# Mutational analysis of a nanobody designed against a THUMP-like domain

The target was a THUMP-like domain-containing protein from Tessaracoccus.

Target sequence, possibly a single domain: MDTVYATTFEVDEVLPYDVKVLRRWVADRGVGTLEIKKRAIDVDPAELRRKLRPKGLGAATLILARTLAGTVAIAARRVGR

Starting nanobody, numbered sequentially: QVQLVESGGGLVQAGGSLRLSCAASGSNLRVILMGWYRQAPGKQRDFLAVIYTGGYTKYADSVKGRFTISRDNAKNTAYLQMNSLKVEDTAVYYCAALILGEPFQEYWGQGTQVTVSS

Computed backbone of the complex, before any changes:
């Protein structure tokens, strides 16, 4: 699965890859429809989605990427026309 | 072009303090995070601290409690306050930044020398 690049997404914020941090973020924003994308990261997206417990009415995308600071989660939205 | 410039290094006695600064310069920068690393002669480069645009921080265990990372997002500048310095902290200190690009680009500064004398 190809990772969506920044030119097709608007980046809202970047978070450390930490389940506790991400779960709080999901809850605070009322996210229920959560898409998880990754690049060369050994993470099962379906398992991670379950751990983040998305239960709201909103939608969001998390892009997982390895960086000089370790794995980060990029909270992004697809750019409209 | 993106450029990271460190400043604030120098000579300090053990027990003293230094504050390092790292400014990211360039047009239309979307800095995602900035961090500090160090490398002593003959050693690998070690992670010290990182700060995200949103304010999250992470520290290496070896400096937790003595070093504090902070940021000024308006200036695209990160700071490393180093207290209770030890001779073992002697190294070249590097700033690094993750900047939004295609998709991300990692930049490193040229380094600033910190020397702690007993």

All structures and changes in binding reported here were computed, and none was measured.

## 1. R30S

The model suggested that R30S left affinity lower than before. In CDR1 of the starting binder, R30 had donated a hydrogen bond to the backbone of target V11. Serine was probably too short to reach it, although the mutant could not be placed reliably on the target.

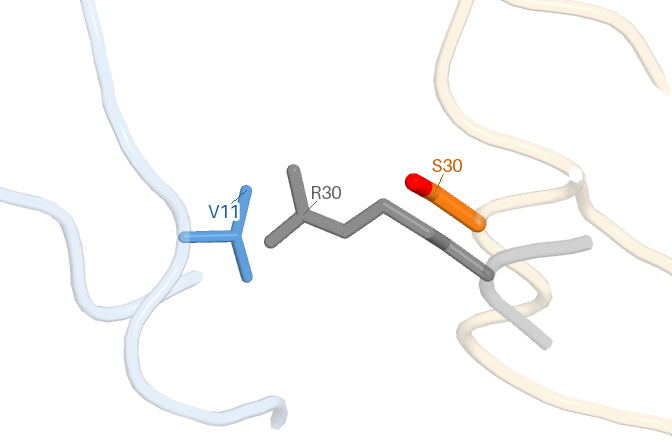
R30S near target V11, with the old side chain gray, the new one orange and target residues blue. Only one of the repeated predictions is pictured each time, with dashes for its possible hydrogen bonds; the text follows the consensus of the predictions, so the two can differ.

## 2. E106I

Under E106I, predicted affinity fell sharply. E106, in CDR3, had rested against target L68 and hydrogen-bonded to its backbone. No dependable pose emerged, but a branched hydrocarbon was plausibly a poor neighbor for that polar backbone.

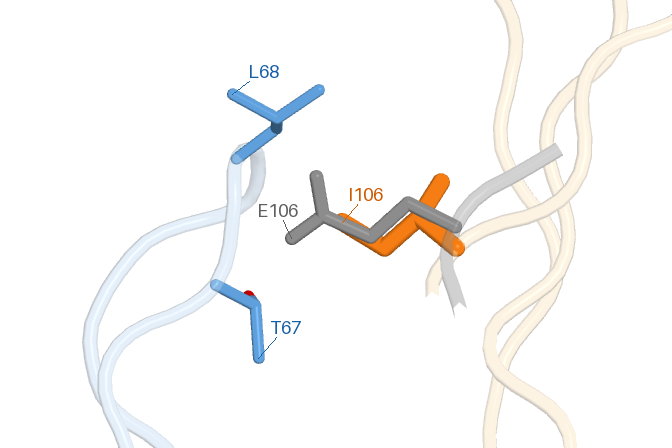
E106I beside target T67 and L68.

## 3. A96Y+E106I

With A96Y+E106I, the binder likely ranked far below the parent sequence. Both CDR3 residues had touched target L68, and their new arrangement was uncertain. Since E106I alone had fared similarly, little could be inferred about the bulky tyrosine, except that it offered no rescue.

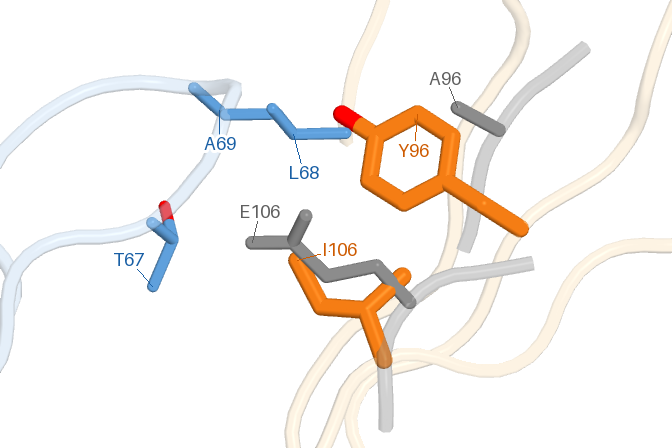
A96Y+E106I with target T67, L68 and A69.

## 4. Y52K+L100I

The binding prediction for Y52K+L100I was a large loss. Y52, in CDR2, had covered target V14, L15, P16 and V72, while L100, in CDR3, had met target V11. A flexible, charged lysine would be ill suited to that nonpolar patch, but the pose was unreliable and the two mutations were not separated.

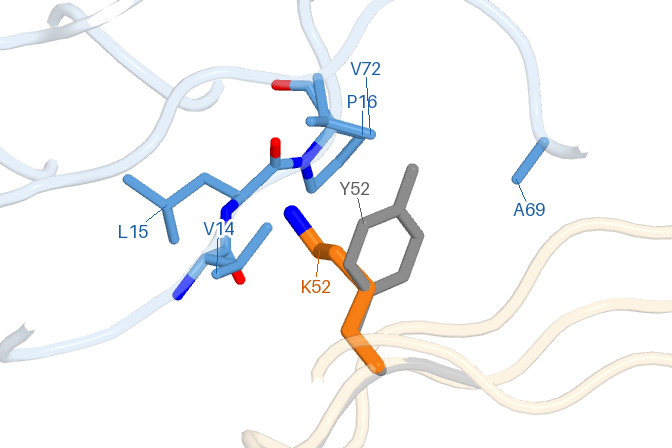
Y52K, superposed on the earlier design's pose, with target V14, L15, P16, A69 and V72.

## 5. I32F+L33Y

After I32F+L33Y, the computed affinity was higher. In CDR1, I32 had touched only target V14, whereas F32 spread across V11, E13 and V14. L33 had touched only target A69, whereas Y33 also reached V14 and T67 and hydrogen-bonded to the latter.

The pose shifted. Among other changes, binder R30 gained a hydrogen bond to the target D12 backbone, L98 moved from target T67 to V14, and A96 lost target L68. The larger rings probably filled the interface better, though neither could be credited alone. This mutant became the parent sequence.

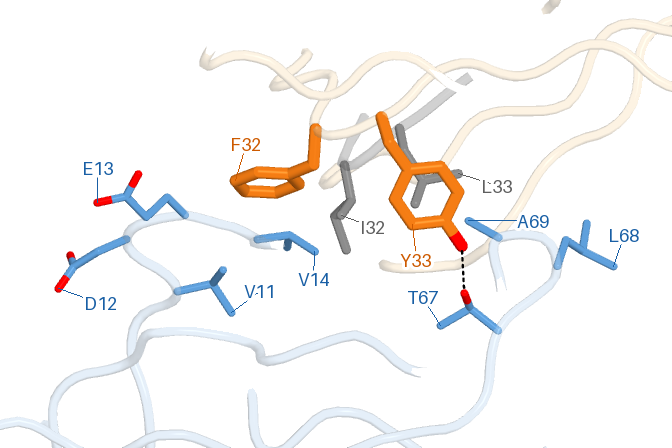
I32F+L33Y with target V11 to V14 and T67 to A69.

## 6. L98F

Binding of the L98F mutant was predicted to be weaker than that of the parent sequence. The new CDR3 ring kept leucine's contact with target V14 and added I74, while binder Y33 lost V14. Crowding was possible, but the contacts did not clearly explain the decline.

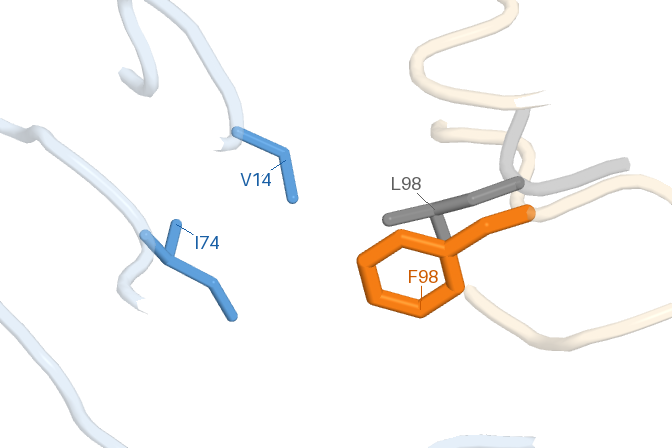
L98F beside target V14 and I74.

## 7. F104L+E106S

The model suggested that F104L+E106S left affinity about where it was. In CDR3, F104 had lain against target V11, whereas L104 only grazed V11 and I74. S106 still touched target L68 but lacked glutamate's backbone hydrogen bond and its contact with T67. Binder Y33 lost target V14 but gained hydrogen bonds to the L68 and A69 backbone, perhaps compensating. The parent sequence was retained.

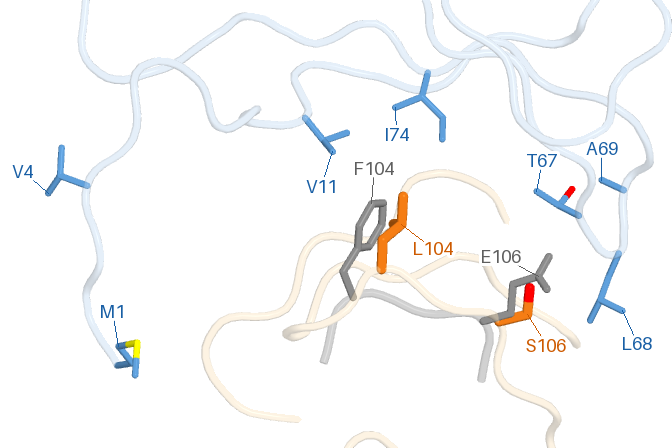
F104L+E106S with nearby target residues, including V11, T67, L68 and I74.

## 8. F104L+E106D

Under F104L+E106D, predicted affinity went up. Position 104 exchanged target V11 for I74, and D106 preserved both the contact with target L68 and the hydrogen bond to its backbone. Binder Y33 again traded target V14 for bonds to the L68 and A69 backbone.

This mutant differed from the previous one only at position 106, so aspartate was favored over serine, probably because its carboxylate kept the hydrogen bond. Its merit relative to glutamate was not isolated. Both mutations were carried forward.

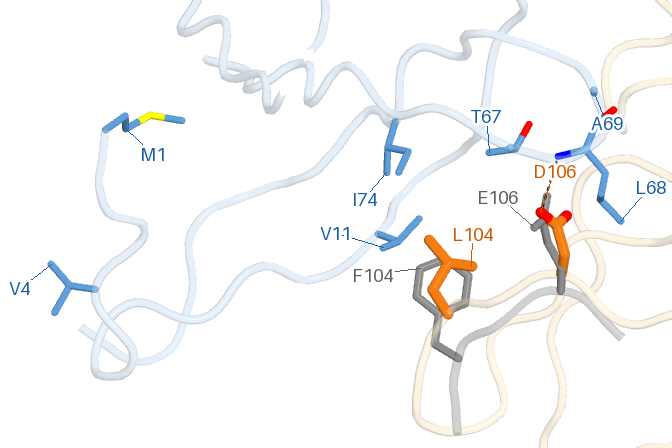
F104L+E106D with nearby target residues, including V11, T67, L68 and I74.

## 9. L100K+D106I

With L100K+D106I, the binder likely ranked far below the parent sequence. Whereas L100 had only brushed target V11, K100 hydrogen-bonded to its backbone and formed a salt bridge with target E10. However, I106 touched target L68 without bonding to it, and binder Y33 and R30 lost their backbone bonds to target L68 and V11, respectively. The earlier E106I result pointed to isoleucine as the likelier cause.

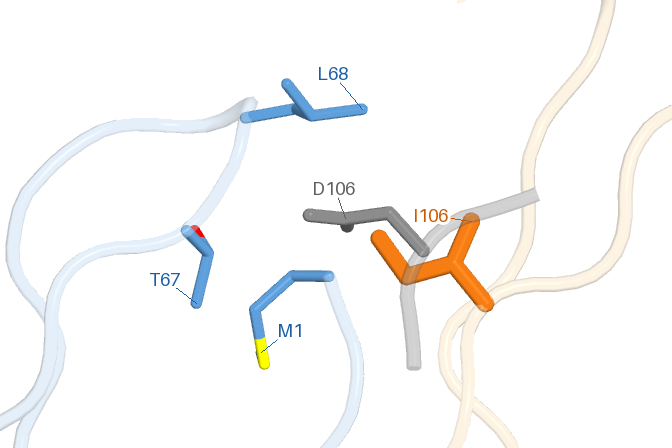
D106I with target M1, T67 and L68.

## 10. K58Y

The binding prediction for K58Y was a gain. K58, in CDR2, had made no lasting contact with the target. Y58 laid its ring against target P16 and hydrogen-bonded to D18, apparently extending the interface without disturbing it. Tyrosine suited a site offering both a proline ring and a carboxylate, and the mutation joined the parent sequence.

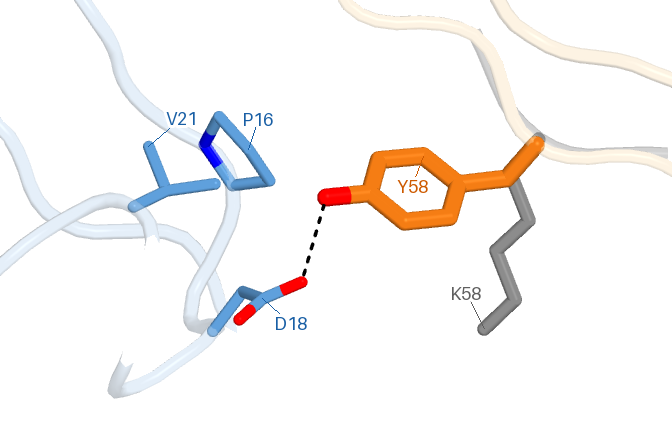
K58Y with target P16, D18 and V21.

## 11. E102G+Q105R

After E102G+Q105R, the computed affinity was essentially the same. Neither CDR3 residue had engaged the target steadily, and G102 and R105 merely skimmed target A6 and M1, respectively. Binder Y37 lost its nonpolar contact with target L68. Both positions seemed peripheral, and neither mutation was kept.

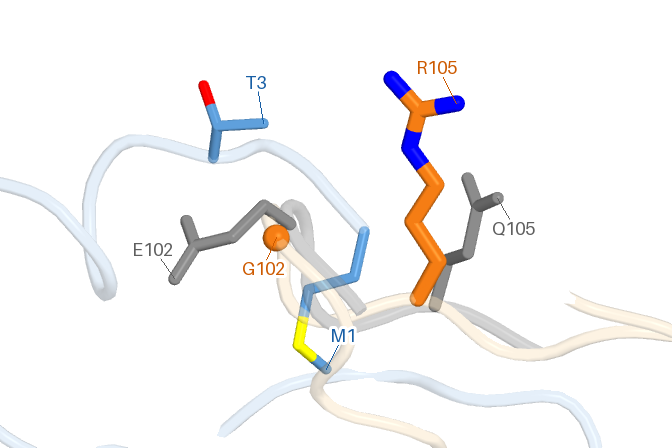
E102G+Q105R near target M1 and T3.

## 12. L98V+D106Y

Binding of the L98V+D106Y mutant was predicted to be much weaker than that of the parent sequence. L98 had touched target V14, and D106 had sat against target T67 and L68, bonded to the L68 backbone. Valine may have been too short or tyrosine too large, but no trustworthy pose was available to distinguish these explanations.

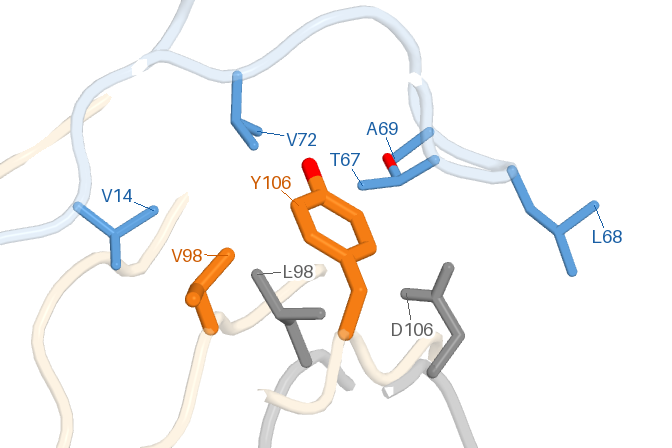
L98V+D106Y with target V14, T67, L68, A69 and V72.

## 13. Y33N+L100V

The model suggested that Y33N+L100V left affinity far lower than before. Y33 had contacted target T67, A69 and V72, with hydrogen bonds to T67 and to the L68 and A69 backbone. L100 had been marginal at target V11. The mutant's placement was uncertain, but asparagine's lack of reach and ring surface seemed the more probable cause.

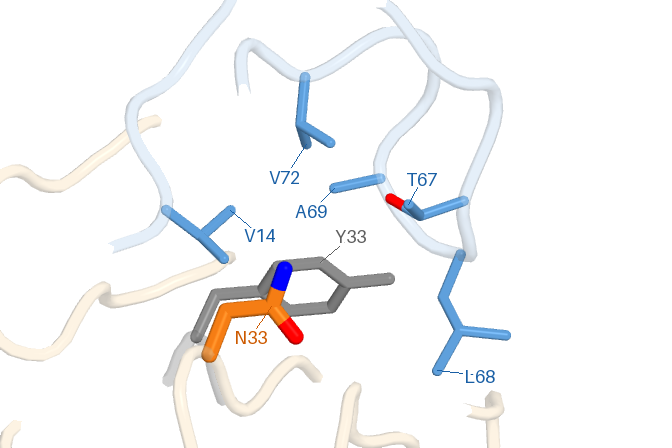
Y33N with target V14, T67, L68, A69 and V72.

## 14. G101R

Under G101R, predicted affinity held steady. Neither glycine nor arginine made a persistent target contact from this CDR3 position, so the added charge presumably faced solvent. The parent sequence was unchanged.

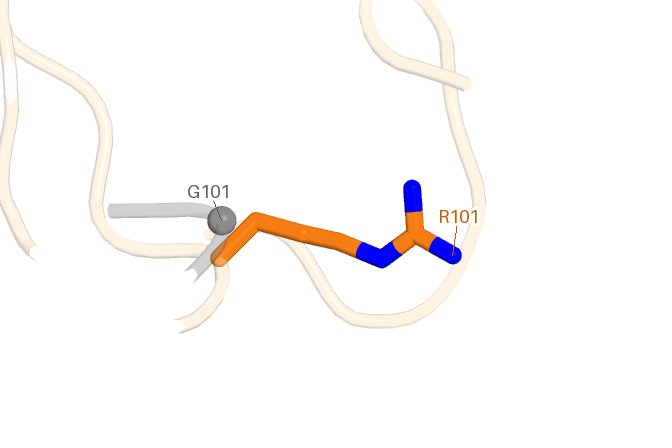
G101R, with no target residue close enough to be drawn.

## 15. R30K+Y33F

With R30K+Y33F, the binder likely ranked far below the parent sequence. K30 retained arginine's hydrogen bond to the target D12 backbone but lost the one to V11. F33 still contacted target T67, A69 and V72 but, lacking a hydroxyl, formed none of tyrosine's hydrogen bonds. These conservative mutations thus appeared to remove important polar anchors, although their separate costs were unknown.

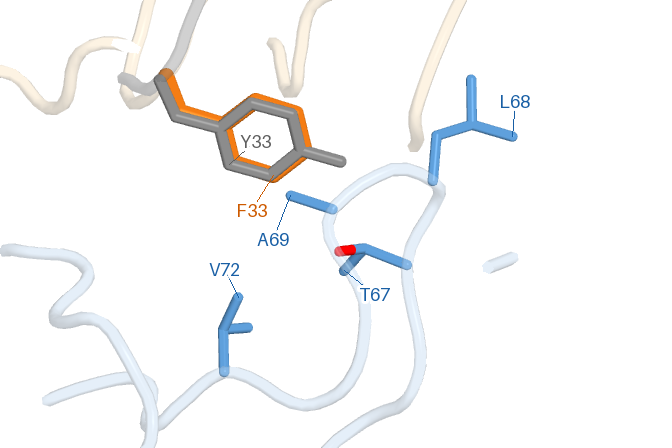
Y33F with target T67, L68, A69 and V72.

## 16. L104E

The binding prediction for L104E was a large loss. L104 had lain in light contact with target V11 and I74. E104 pressed against V11 and formed a salt bridge with target R39, while binder Y33 lost target V72. The cost of stripping water from a carboxylate beside nonpolar residues may have outweighed the ion pair.

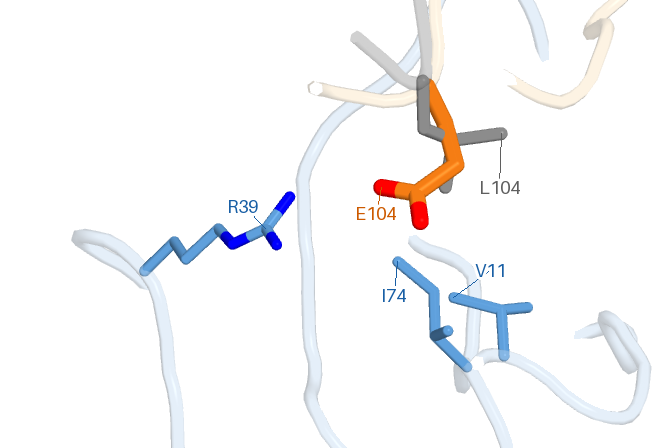
L104E with target V11, R39 and I74.

## The resulting design and the target's preferences

The best design was mutant 10, carrying I32F+L33Y+K58Y+F104L+E106D. It was predicted to bind far better than the starting nanobody, and its interface was modelled with confidence.

Final sequence: QVQLVESGGGLVQAGGSLRLSCAASGSNLRVFYMGWYRQAPGKQRDFLAVIYTGGYTYYADSVKGRFTISRDNAKNTAYLQMNSLKVEDTAVYYCAALILGEPLQDYWGQGTQVTVSS

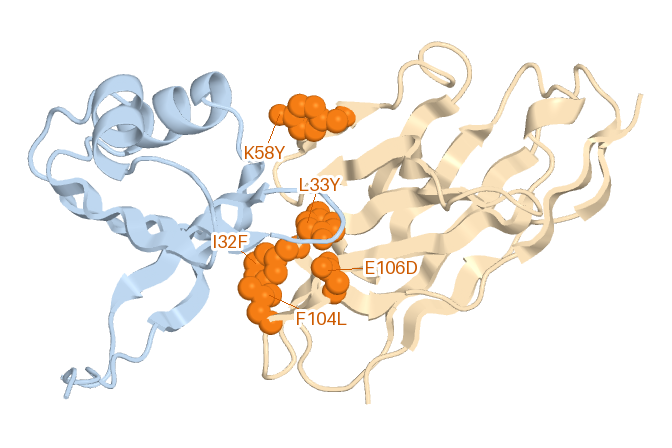
The final complex, with the target pale blue, the binder pale orange and side chains that differ from the start as orange spheres.

The predictions favored hydrogen bonds to exposed target backbone at two sites. At the target's T67 to A69 loop, these came from binder Y33, framework Y37 and an acidic residue at 106, with framework W108 adding contact to L68. At target V11 and D12, they came from the long side chain of binder R30.

Around these anchors, the favored designs placed aromatic rings on the largely nonpolar strand from target V11 to P16: binder F32 at one end, and Y52, Y56 and Y58 around P16, with Y58 also bonding to target D18. Leucine was preferred to phenylalanine at binder position 98, and to glutamate at 104. Positions 101, 102 and 105 tolerated the changes tried, without benefit.

The predictions argued against isoleucine at binder position 106 and serine at 30. Less directly, since other mutations accompanied them, they disfavored tyrosine at 106 and the replacement of Y33 or Y52. Neither mutant that gained a salt bridge improved, so the predictions favored preserving backbone hydrogen bonds and nonpolar contact over adding charge pairs.